The target is translation initiation factor SUI1 from Pleistophoridae.

Target sequence: MSHELTPMDNEKQIHVRIQQIYGKKKVTTITGIEDEMITDILKELRRKLSCGGNLSKDKKVVQLQGDYSFSIGDVLGRMLGDVKIVVHGKK

Starting nanobody, numbered sequentially along its chain: QVQLVESGGGLVQPGRSLRLSCAASGYTSIIFLMAWYRQAPGKQRELVASITYRGRTKYADSVKGRFTISRDNGKNTVYLQMNSLKPEDTAVYYCNVRPGDYWGQGTQVTVSS

Backbone model:
């Protein structure tokens, strides 16, 4: 029996998108975070970025108030380490 | 590189206690989740307990009230206090940390007369 069979190669990725909502307001959405960590990751992101945010109703999506497309990759990389992060549609 | 060093396993009589420890070295980001899994011969690996960075815990039903998980965030170390051990707790116990899904080598716990 071997426990080295749990590598990071399962194509699980964290995806970041910017969405424009009513008016000129923008939100940053983050998907792909495991259920066990997502609440703690939301709280740490709100602290590091000094922003508002919440989880979607199904608790699968982090929503941050504002457009963090240019900074979010670095912040997530430092927080999560060796995890693949894809930032879509940078401005 | 990330290394997980487990300790505290052994052979004990039913009703006795053991305390497992696992220290993560080389991990430079936040360890959001630390967990203990176990695997008995012929069975699938199962979650025993987990603890998040903010201290939120989960336990398998079979160990609730007997096992306690805790962590020291300053040392990147997770502990499992195992009280009232039963023969059914006999397994290899593995430490797991996430993100990154790193695993220790496992430590044998044997509960037998």
């Amino acid at each position: 029996m071997s426990h080295e069979l749990t590598p990071m190669d399962n194509e699980k990725q964290i995806h970041v998108r910017i969405q424009q909502i009513y008016g000129k307001k923008k939100v940053t959405t983050i998907t792909g975070i495991e259920d066990e960590m997502i609440t703690d990751i939301l709280k740490e992101l709100r602290r590091k970025l000094s922003c508002g945010g919440n989880l979607s109703k199904d608790k699968k999506v982090v929503q941050l108030q504002g457009d963090y497309s240019f900074s979010i990759g670095d912040v997530l990389g430092r927080m999560l380490g060796d995890v693949k992060i894809v930032v879509h549609g940078k401005k | 590189q990330v290394q997980l060093v487990e300790s505290g396993g052994g052979l004990v009589q039913p009703g006795r206690s053991l305390r497992l420890s696992c220290a993560a070295s080389g991990y430079t980001s936040i360890i959001f989740l630390m967990a203990w899994y176990r695997q008995a011969p012929g069975k699938q690996r199962e979650l025993v307990a987990s603890i998040t960075y903010r201290g939120r815990t989960k336990y398998a039903d079979s160990v609730k009230g007997r096992f306690t998980i805790s962590r020291d965030n300053g040392k990147n170390t997770v502990y499992l206090q195992m009280n009232s051990l039963k023969p059914e707790d006999t397994a290899v116990y593995y430490c797991n940390v996430r993100p990154g899904d790193y695993w220790g080598q496992g430590t044998q716990v044997t509960v037998s007369s």

All structures, and the effect of every change, are inferred from computer predictions rather than measured.

## Variant 1: Y53V

What happens when valine replaces Tyr53 in the binder's CDR2?

Result: The modelled interface is about as good as before, so the starting design stays. Tyr53 makes a backbone hydrogen bond to target Asp40, whereas valine rests against that residue, and binder Arg54 also loses its backbone bond to it. The new packing may offset these losses.

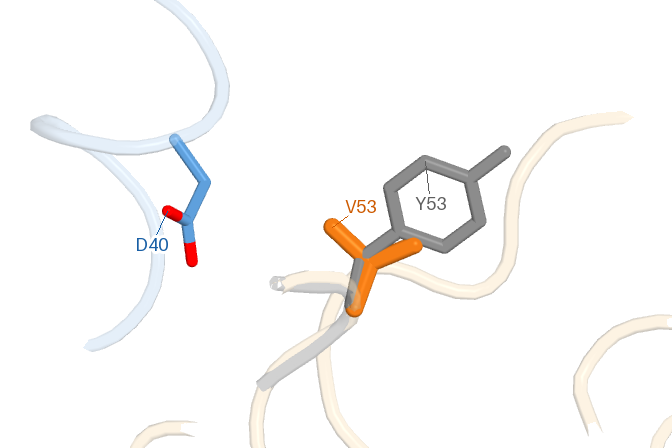
Y53V beside target Asp40, with the old side chain gray, the new one orange and the target blue. Dashes in these pictures mark polar contacts in a single prediction; some don't hold up in repeat predictions, and the text doesn't count them.

## Variant 2: I30E

How does glutamate fare in place of Ile30 in CDR1?

Result: The variant is expected to be a far weaker binder. Ile30 lies against target Glu44 and shares a backbone hydrogen bond with target Met79. With glutamate, no reliable binding arrangement emerges, possibly because it repels Glu44.

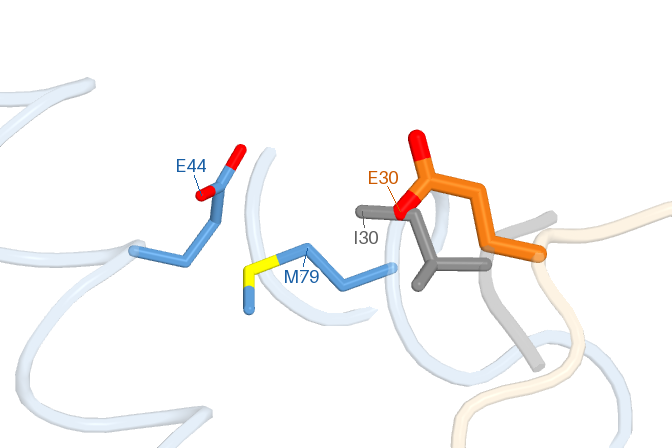
I30E with target Glu44 and Met79.

## Variant 3: L33T

What does threonine do at Leu33 of CDR1?

Result: The modelled interface deteriorates sharply. Leucine touches Glu36 and Met37 on a target helix, while the variant cannot be placed with confidence. A shorter, more polar side chain probably covers this patch poorly.

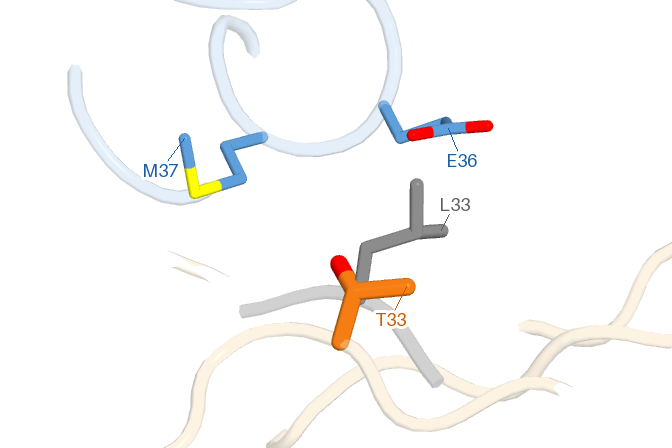
L33T next to target Glu36 and Met37.

## Variant 4: F32W/R56A/G100V

What follows from one change in each CDR?

Result: A weaker binder is expected. Trp32 keeps the phenylalanine's target partners (Met37, Asp40, Ile41, Glu44, Met79 and Leu80) and adds a hydrogen bond to the Met79 backbone, while Val100 reaches target Gly81 and Asp82. However, Ala56 gives up a salt bridge to Asp40, and binder Ser29 and Ile30 lose their contacts. No single change can be blamed.

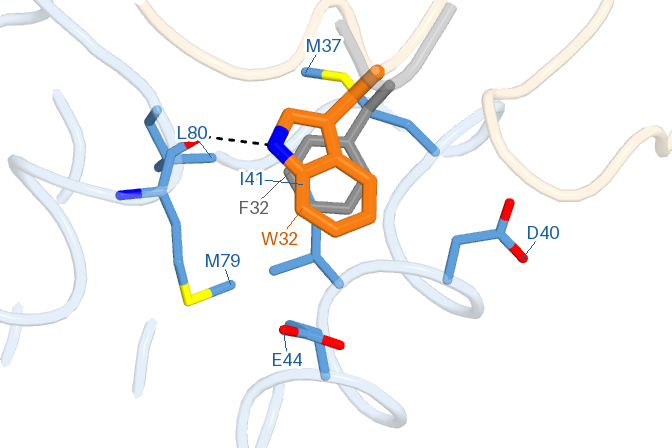
F32W among target Met37, Asp40, Ile41, Glu44, Met79 and Leu80.

## Variant 5: Y27L/L33V/R98G

How do smaller side chains in CDR1 and CDR3 affect the design?

Result: The modelled interface deteriorates greatly, leaving no dependable placement. Before the changes, Tyr27 grazes target Leu80, Leu33 covers target Glu36 and Met37, and Arg98 forms a salt bridge with target Glu34. Losing the leucine's reach or the arginine's charge could matter, but their effects are not separated here.

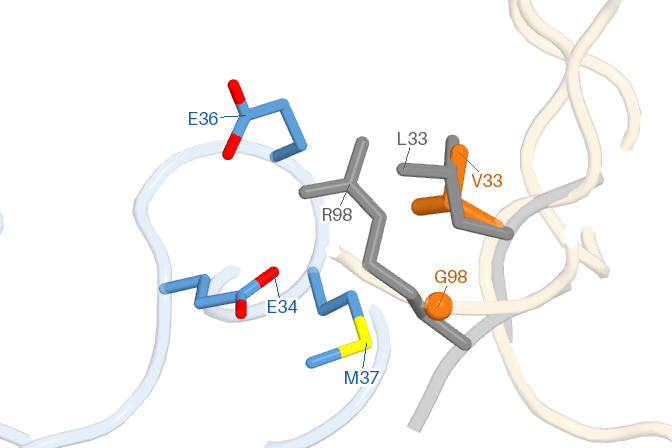
L33V and R98G, laid onto the earlier design's pose, with target Glu34, Glu36 and Met37.

## Variant 6: S29V

What if Ser29 in CDR1 becomes valine?

Result: This is expected to be a much weaker binder. Serine touches target Leu80, and valine adds target Met79. Yet binder Ile30 loses its backbone bond to Met79, and binder Pro99 leaves target Met37 and Val83. The branched side chain may disturb how the loops sit.

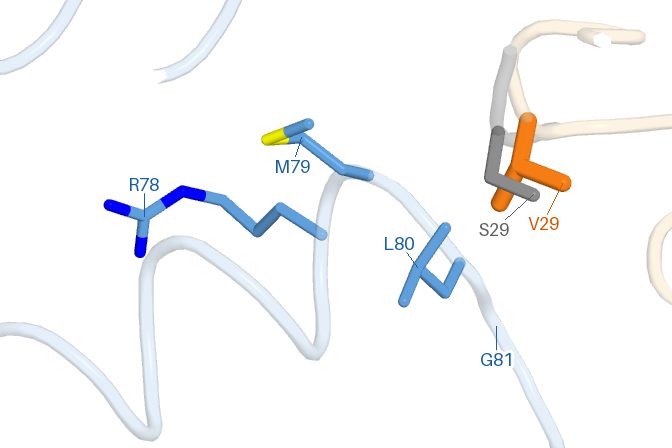
S29V beside target Arg78, Met79, Leu80 and Gly81.

## Variant 7: L33K

How does lysine compare with the binder's Leu33?

Result: The modelled interface deteriorates. Lysine keeps the contacts with target Glu36 and Met37 and even adds a salt bridge to Glu36, so contacts alone do not explain the decline. Leucine's nonpolar shape may simply fit better.

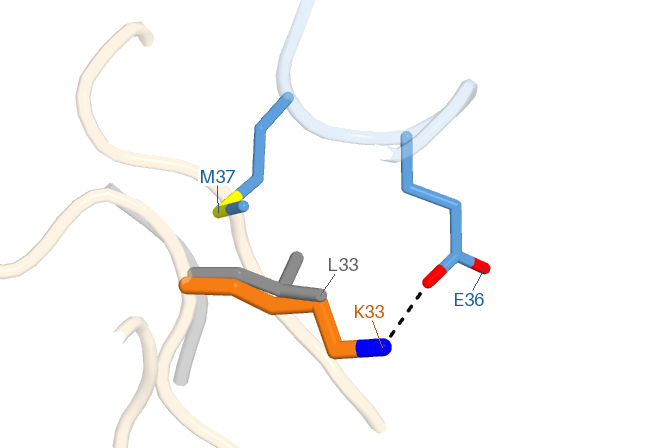
L33K with target Glu36 and Met37.

## Variant 8: S29I

What does isoleucine do in place of the binder's Ser29?

Result: The variant is expected to bind more weakly. Like valine, isoleucine touches target Met79 as well as Leu80. The binder shifts and its Arg98 gains a salt bridge to target Glu36, but Ile30 loses its backbone bond, Phe32 leaves target Leu80 and Pro99 leaves target Val83. Extra local packing again seems to cost contacts elsewhere.

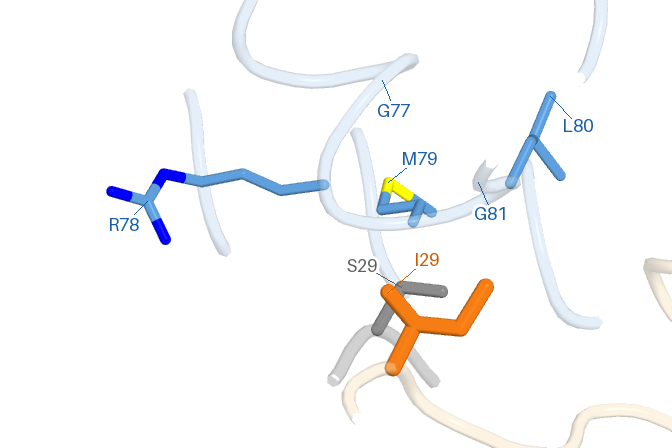
S29I along the target stretch from Gly77 to Gly81.

## Variant 9: Y53L

What if Tyr53 in CDR2 becomes leucine?

Result: The modelled interface improves, making this the best design so far. Leucine keeps the backbone hydrogen bond to target Asp40 and also settles against target Glu44. Valine did neither, which suggests that leucine's longer reach suits this helix face.

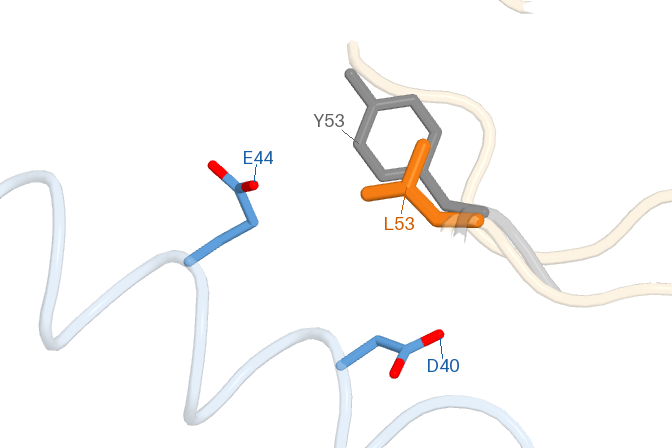
Y53L with target Asp40 and Glu44.

## Variant 10: R98H

With Y53L carried forward, how does histidine fare at Arg98 in CDR3?

Result: A far weaker binder is expected. Arginine's salt bridge with target Glu34 gives way to glancing contact with target Glu34 and Met37. Histidine is shorter and mostly uncharged, so it probably cannot sustain the pairing.

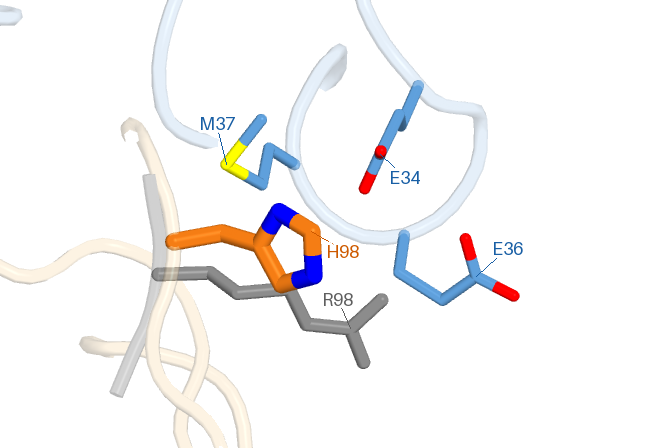
R98H near target Glu34, Glu36 and Met37.

## Variant 11: T28L/S29R/T52R

What comes of larger side chains in CDR1 and CDR2?

Result: The modelled interface deteriorates severely. Position 28 has no lasting target contact either way, Arg29 touches target Gly81 as well as Leu80, and Arg52 turns a hydrogen bond with target Asp40 into a salt bridge. The binder shifts, however, and its Ile30, Leu53 and Tyr102 lose hydrogen bonds to target Met79, Asp40 and Asp82, respectively. These losses may outweigh the gains.

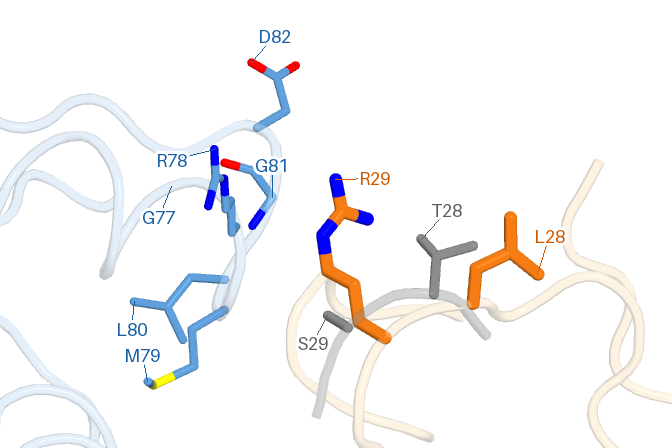
S29R and T28L with the target segment from Gly77 to Asp82.

## Variant 12: S29R/F32I/L53I

How does arginine at binder position 29 combine with isoleucines at 32 and 53?

Result: The combination is expected to bind much more weakly. Arg29 gains a hydrogen bond to the target's Leu80 backbone and a salt bridge to its Asp82. But Ile32 retains only target Met37 and Ile41, Ile53 loses the bond to target Asp40, and binder Ile30 loses its backbone bond. Binder Arg54 also nears the like-charged target Arg47. Any of these could contribute.

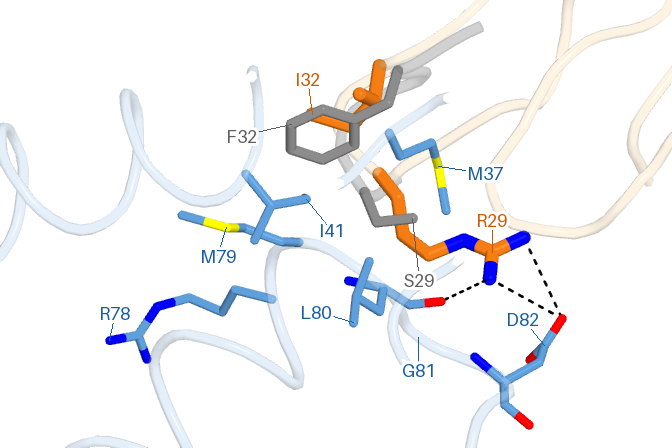
F32I and S29R with target Met37, Ile41 and Arg78 through Asp82.

## Variant 13: F32I/R54Y/P99T

What happens when F32I comes with changes in CDR2 and CDR3?

Result: The modelled interface deteriorates. Ile32 again reaches only target Met37 and Ile41, and Thr99 keeps target Leu80 but loses Met37. Tyr54 hydrogen-bonds to target Asp40 and Glu44, replacing a salt bridge to Glu44, while binder Ile30 and Leu53 lose their backbone bonds. Thinner nonpolar packing is a plausible but untested cause.

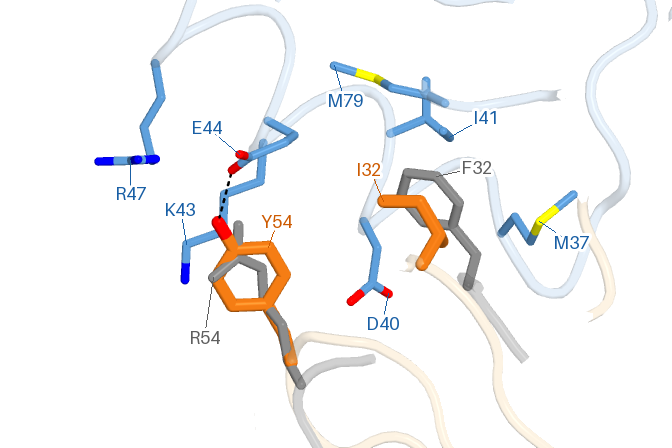
F32I and R54Y with target residues including Met37, Asp40, Ile41, Lys43 and Glu44.

## Variant 14: R54S

What does serine do at Arg54 in CDR2?

Result: The variant is expected to be a stronger binder and becomes the best design so far. Arginine forms a salt bridge with target Glu44 but sits close to the positive target Lys43. Serine instead hydrogen-bonds to target Asp40 through both backbone and side chain. These bonds, with less repulsion, probably repay the lost bridge.

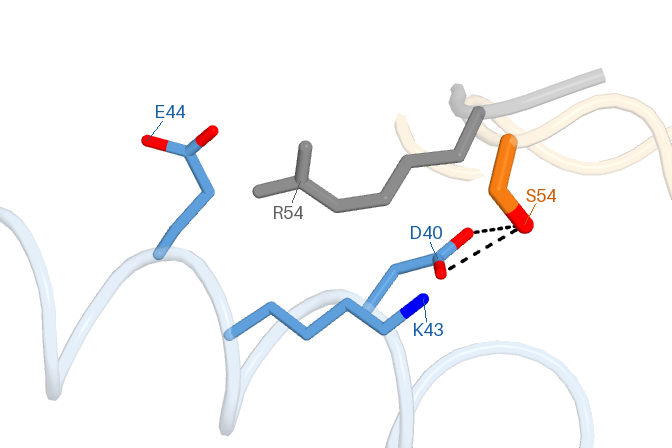
R54S beside target Asp40, Lys43 and Glu44.

## Variant 15: R56Y

Building on Y53L/R54S, what if Arg56 in CDR2 becomes tyrosine?

Result: Predicted binding is essentially unchanged, and the change is not kept. In this design arginine only brushes target Glu36, Thr39 and Asp40, and tyrosine finds no lasting partner, so little seems to be at stake.

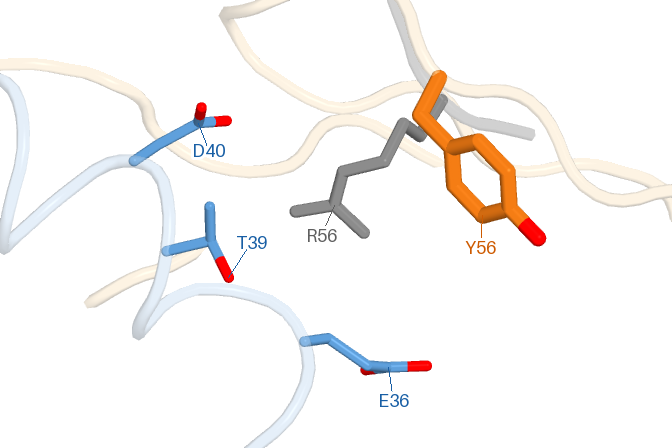
R56Y with target Glu36, Thr39 and Asp40.

## Variant 16: S29T

How does threonine compare with the binder's Ser29?

Result: A weaker binder is expected. Threonine adds target Met79 to the existing Leu80 contact, which does not explain the decline. Like valine and isoleucine, though, it branches next to the backbone, a shape this position may tolerate poorly.

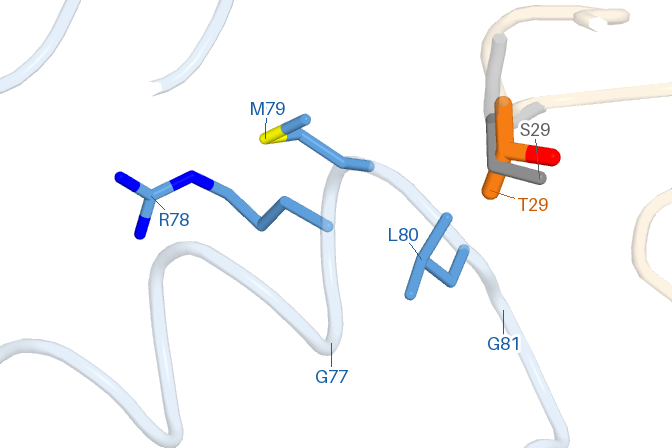
S29T along target Gly77 through Gly81.

## Variant 17: F32L/L33Y/S54K

What follows when two CDR1 neighbours change together with Ser54 in CDR2?

Result: The modelled interface deteriorates drastically, and the binder's placement becomes uncertain. The changes replace Phe32 with its broad packing, Leu33 beside target Glu36, and Ser54 with its bonds to target Asp40. Lysine might also restore repulsion with target Lys43, but the causes cannot be separated.

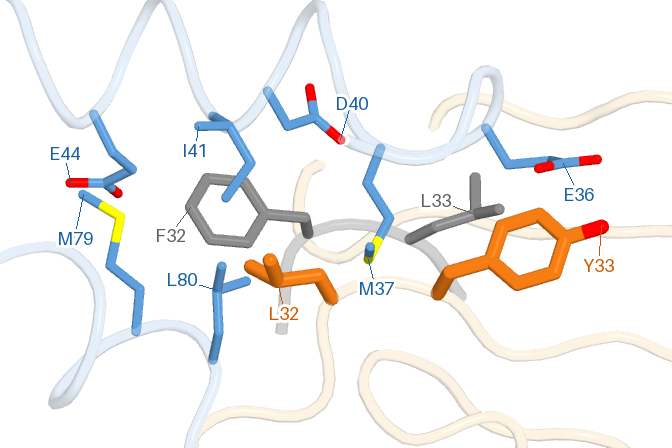
F32L and L33Y with target Glu36, Met37, Asp40, Ile41, Glu44, Met79 and Leu80.

## Variant 18: R98N

What does asparagine do in place of the binder's Arg98?

Result: The variant is expected to be a weaker binder. Asparagine touches target Met37 but gives up arginine's packing and salt bridge with target Glu34. Together with R98H, this suggests a preference for a long, positive side chain.

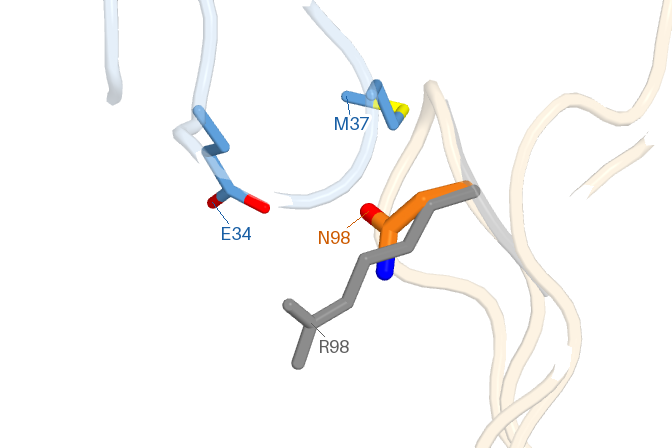
R98N near target Glu34 and Met37.

## Variant 19: S29G/T52S/Y102R

How do smaller residues in CDR1 and CDR2 combine with an arginine in CDR3?

Result: The modelled interface improves, and all three changes are kept. Gly29 gives up packing against target Leu80 and only skims its neighbours, Ser52 preserves the hydrogen bond to target Asp40, and Arg102 turns a hydrogen bond with target Asp82 into a salt bridge. Binder Arg56 and Pro99 regain contacts with target Asp40 and Val83, respectively. Less crowding and better charge pairing may both help, though no change is tested alone.

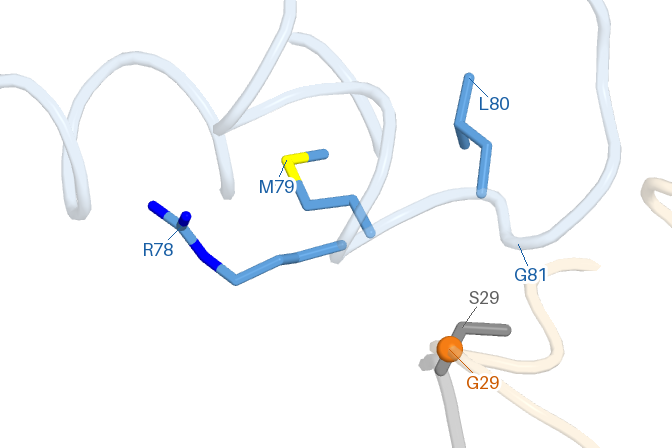
S29G beside target Arg78, Met79, Leu80 and Gly81.

## The best design overall

Variant 19 carries S29G/T52S/Y53L/R54S/Y102R relative to the start. It is expected to be a far stronger binder than the starting nanobody, and its interface is predicted with confidence.

Final sequence: QVQLVESGGGLVQPGRSLRLSCAASGYTGIIFLMAWYRQAPGKQRELVASISLSGRTKYADSVKGRFTISRDNGKNTVYLQMNSLKPEDTAVYYCNVRPGDRWGQGTQVTVSS

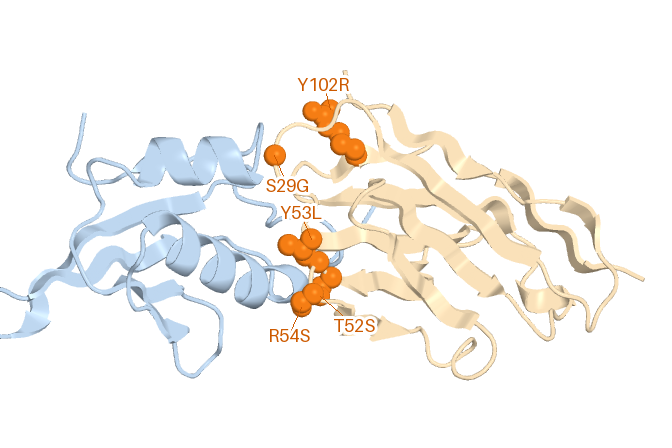
The final complex, with the target pale blue, the binder pale orange and side chains that differ from the start as orange spheres.

## What this target wants from a binder

The predictions favor a nonpolar core. Binder Phe32 spans the target helices around Met37, Ile41, Met79 and Leu80, supported by binder Ile30, Leu33 and Pro99. Every variant that loses the backbone bond between binder Ile30 and target Met79 fares worse.

Around this core, they favor partners for the target's acidic residues. Target Asp40 takes hydrogen bonds from the binder's small Ser52 and Ser54 and from the backbone of Leu53, the preferred residue at that position. The binder's long, positive Arg56, Lys58, Arg98 and Arg102 pair with target Asp40, Glu36, Glu34 and Asp82, respectively. Of these four, Arg98 has the clearest support, while Arg56 is replaceable in one design.

The predictions argue against branched residues at binder position 29, a negative charge at 30, threonine or lysine at 33, and shorter, neutral residues at 98. At 54, near target Lys43, serine is preferred to arginine. Replacing Phe32 also looks unfavorable, although it is only tried alongside other changes. An added contact, even a salt bridge, does not improve these models when the core's contacts are lost with it.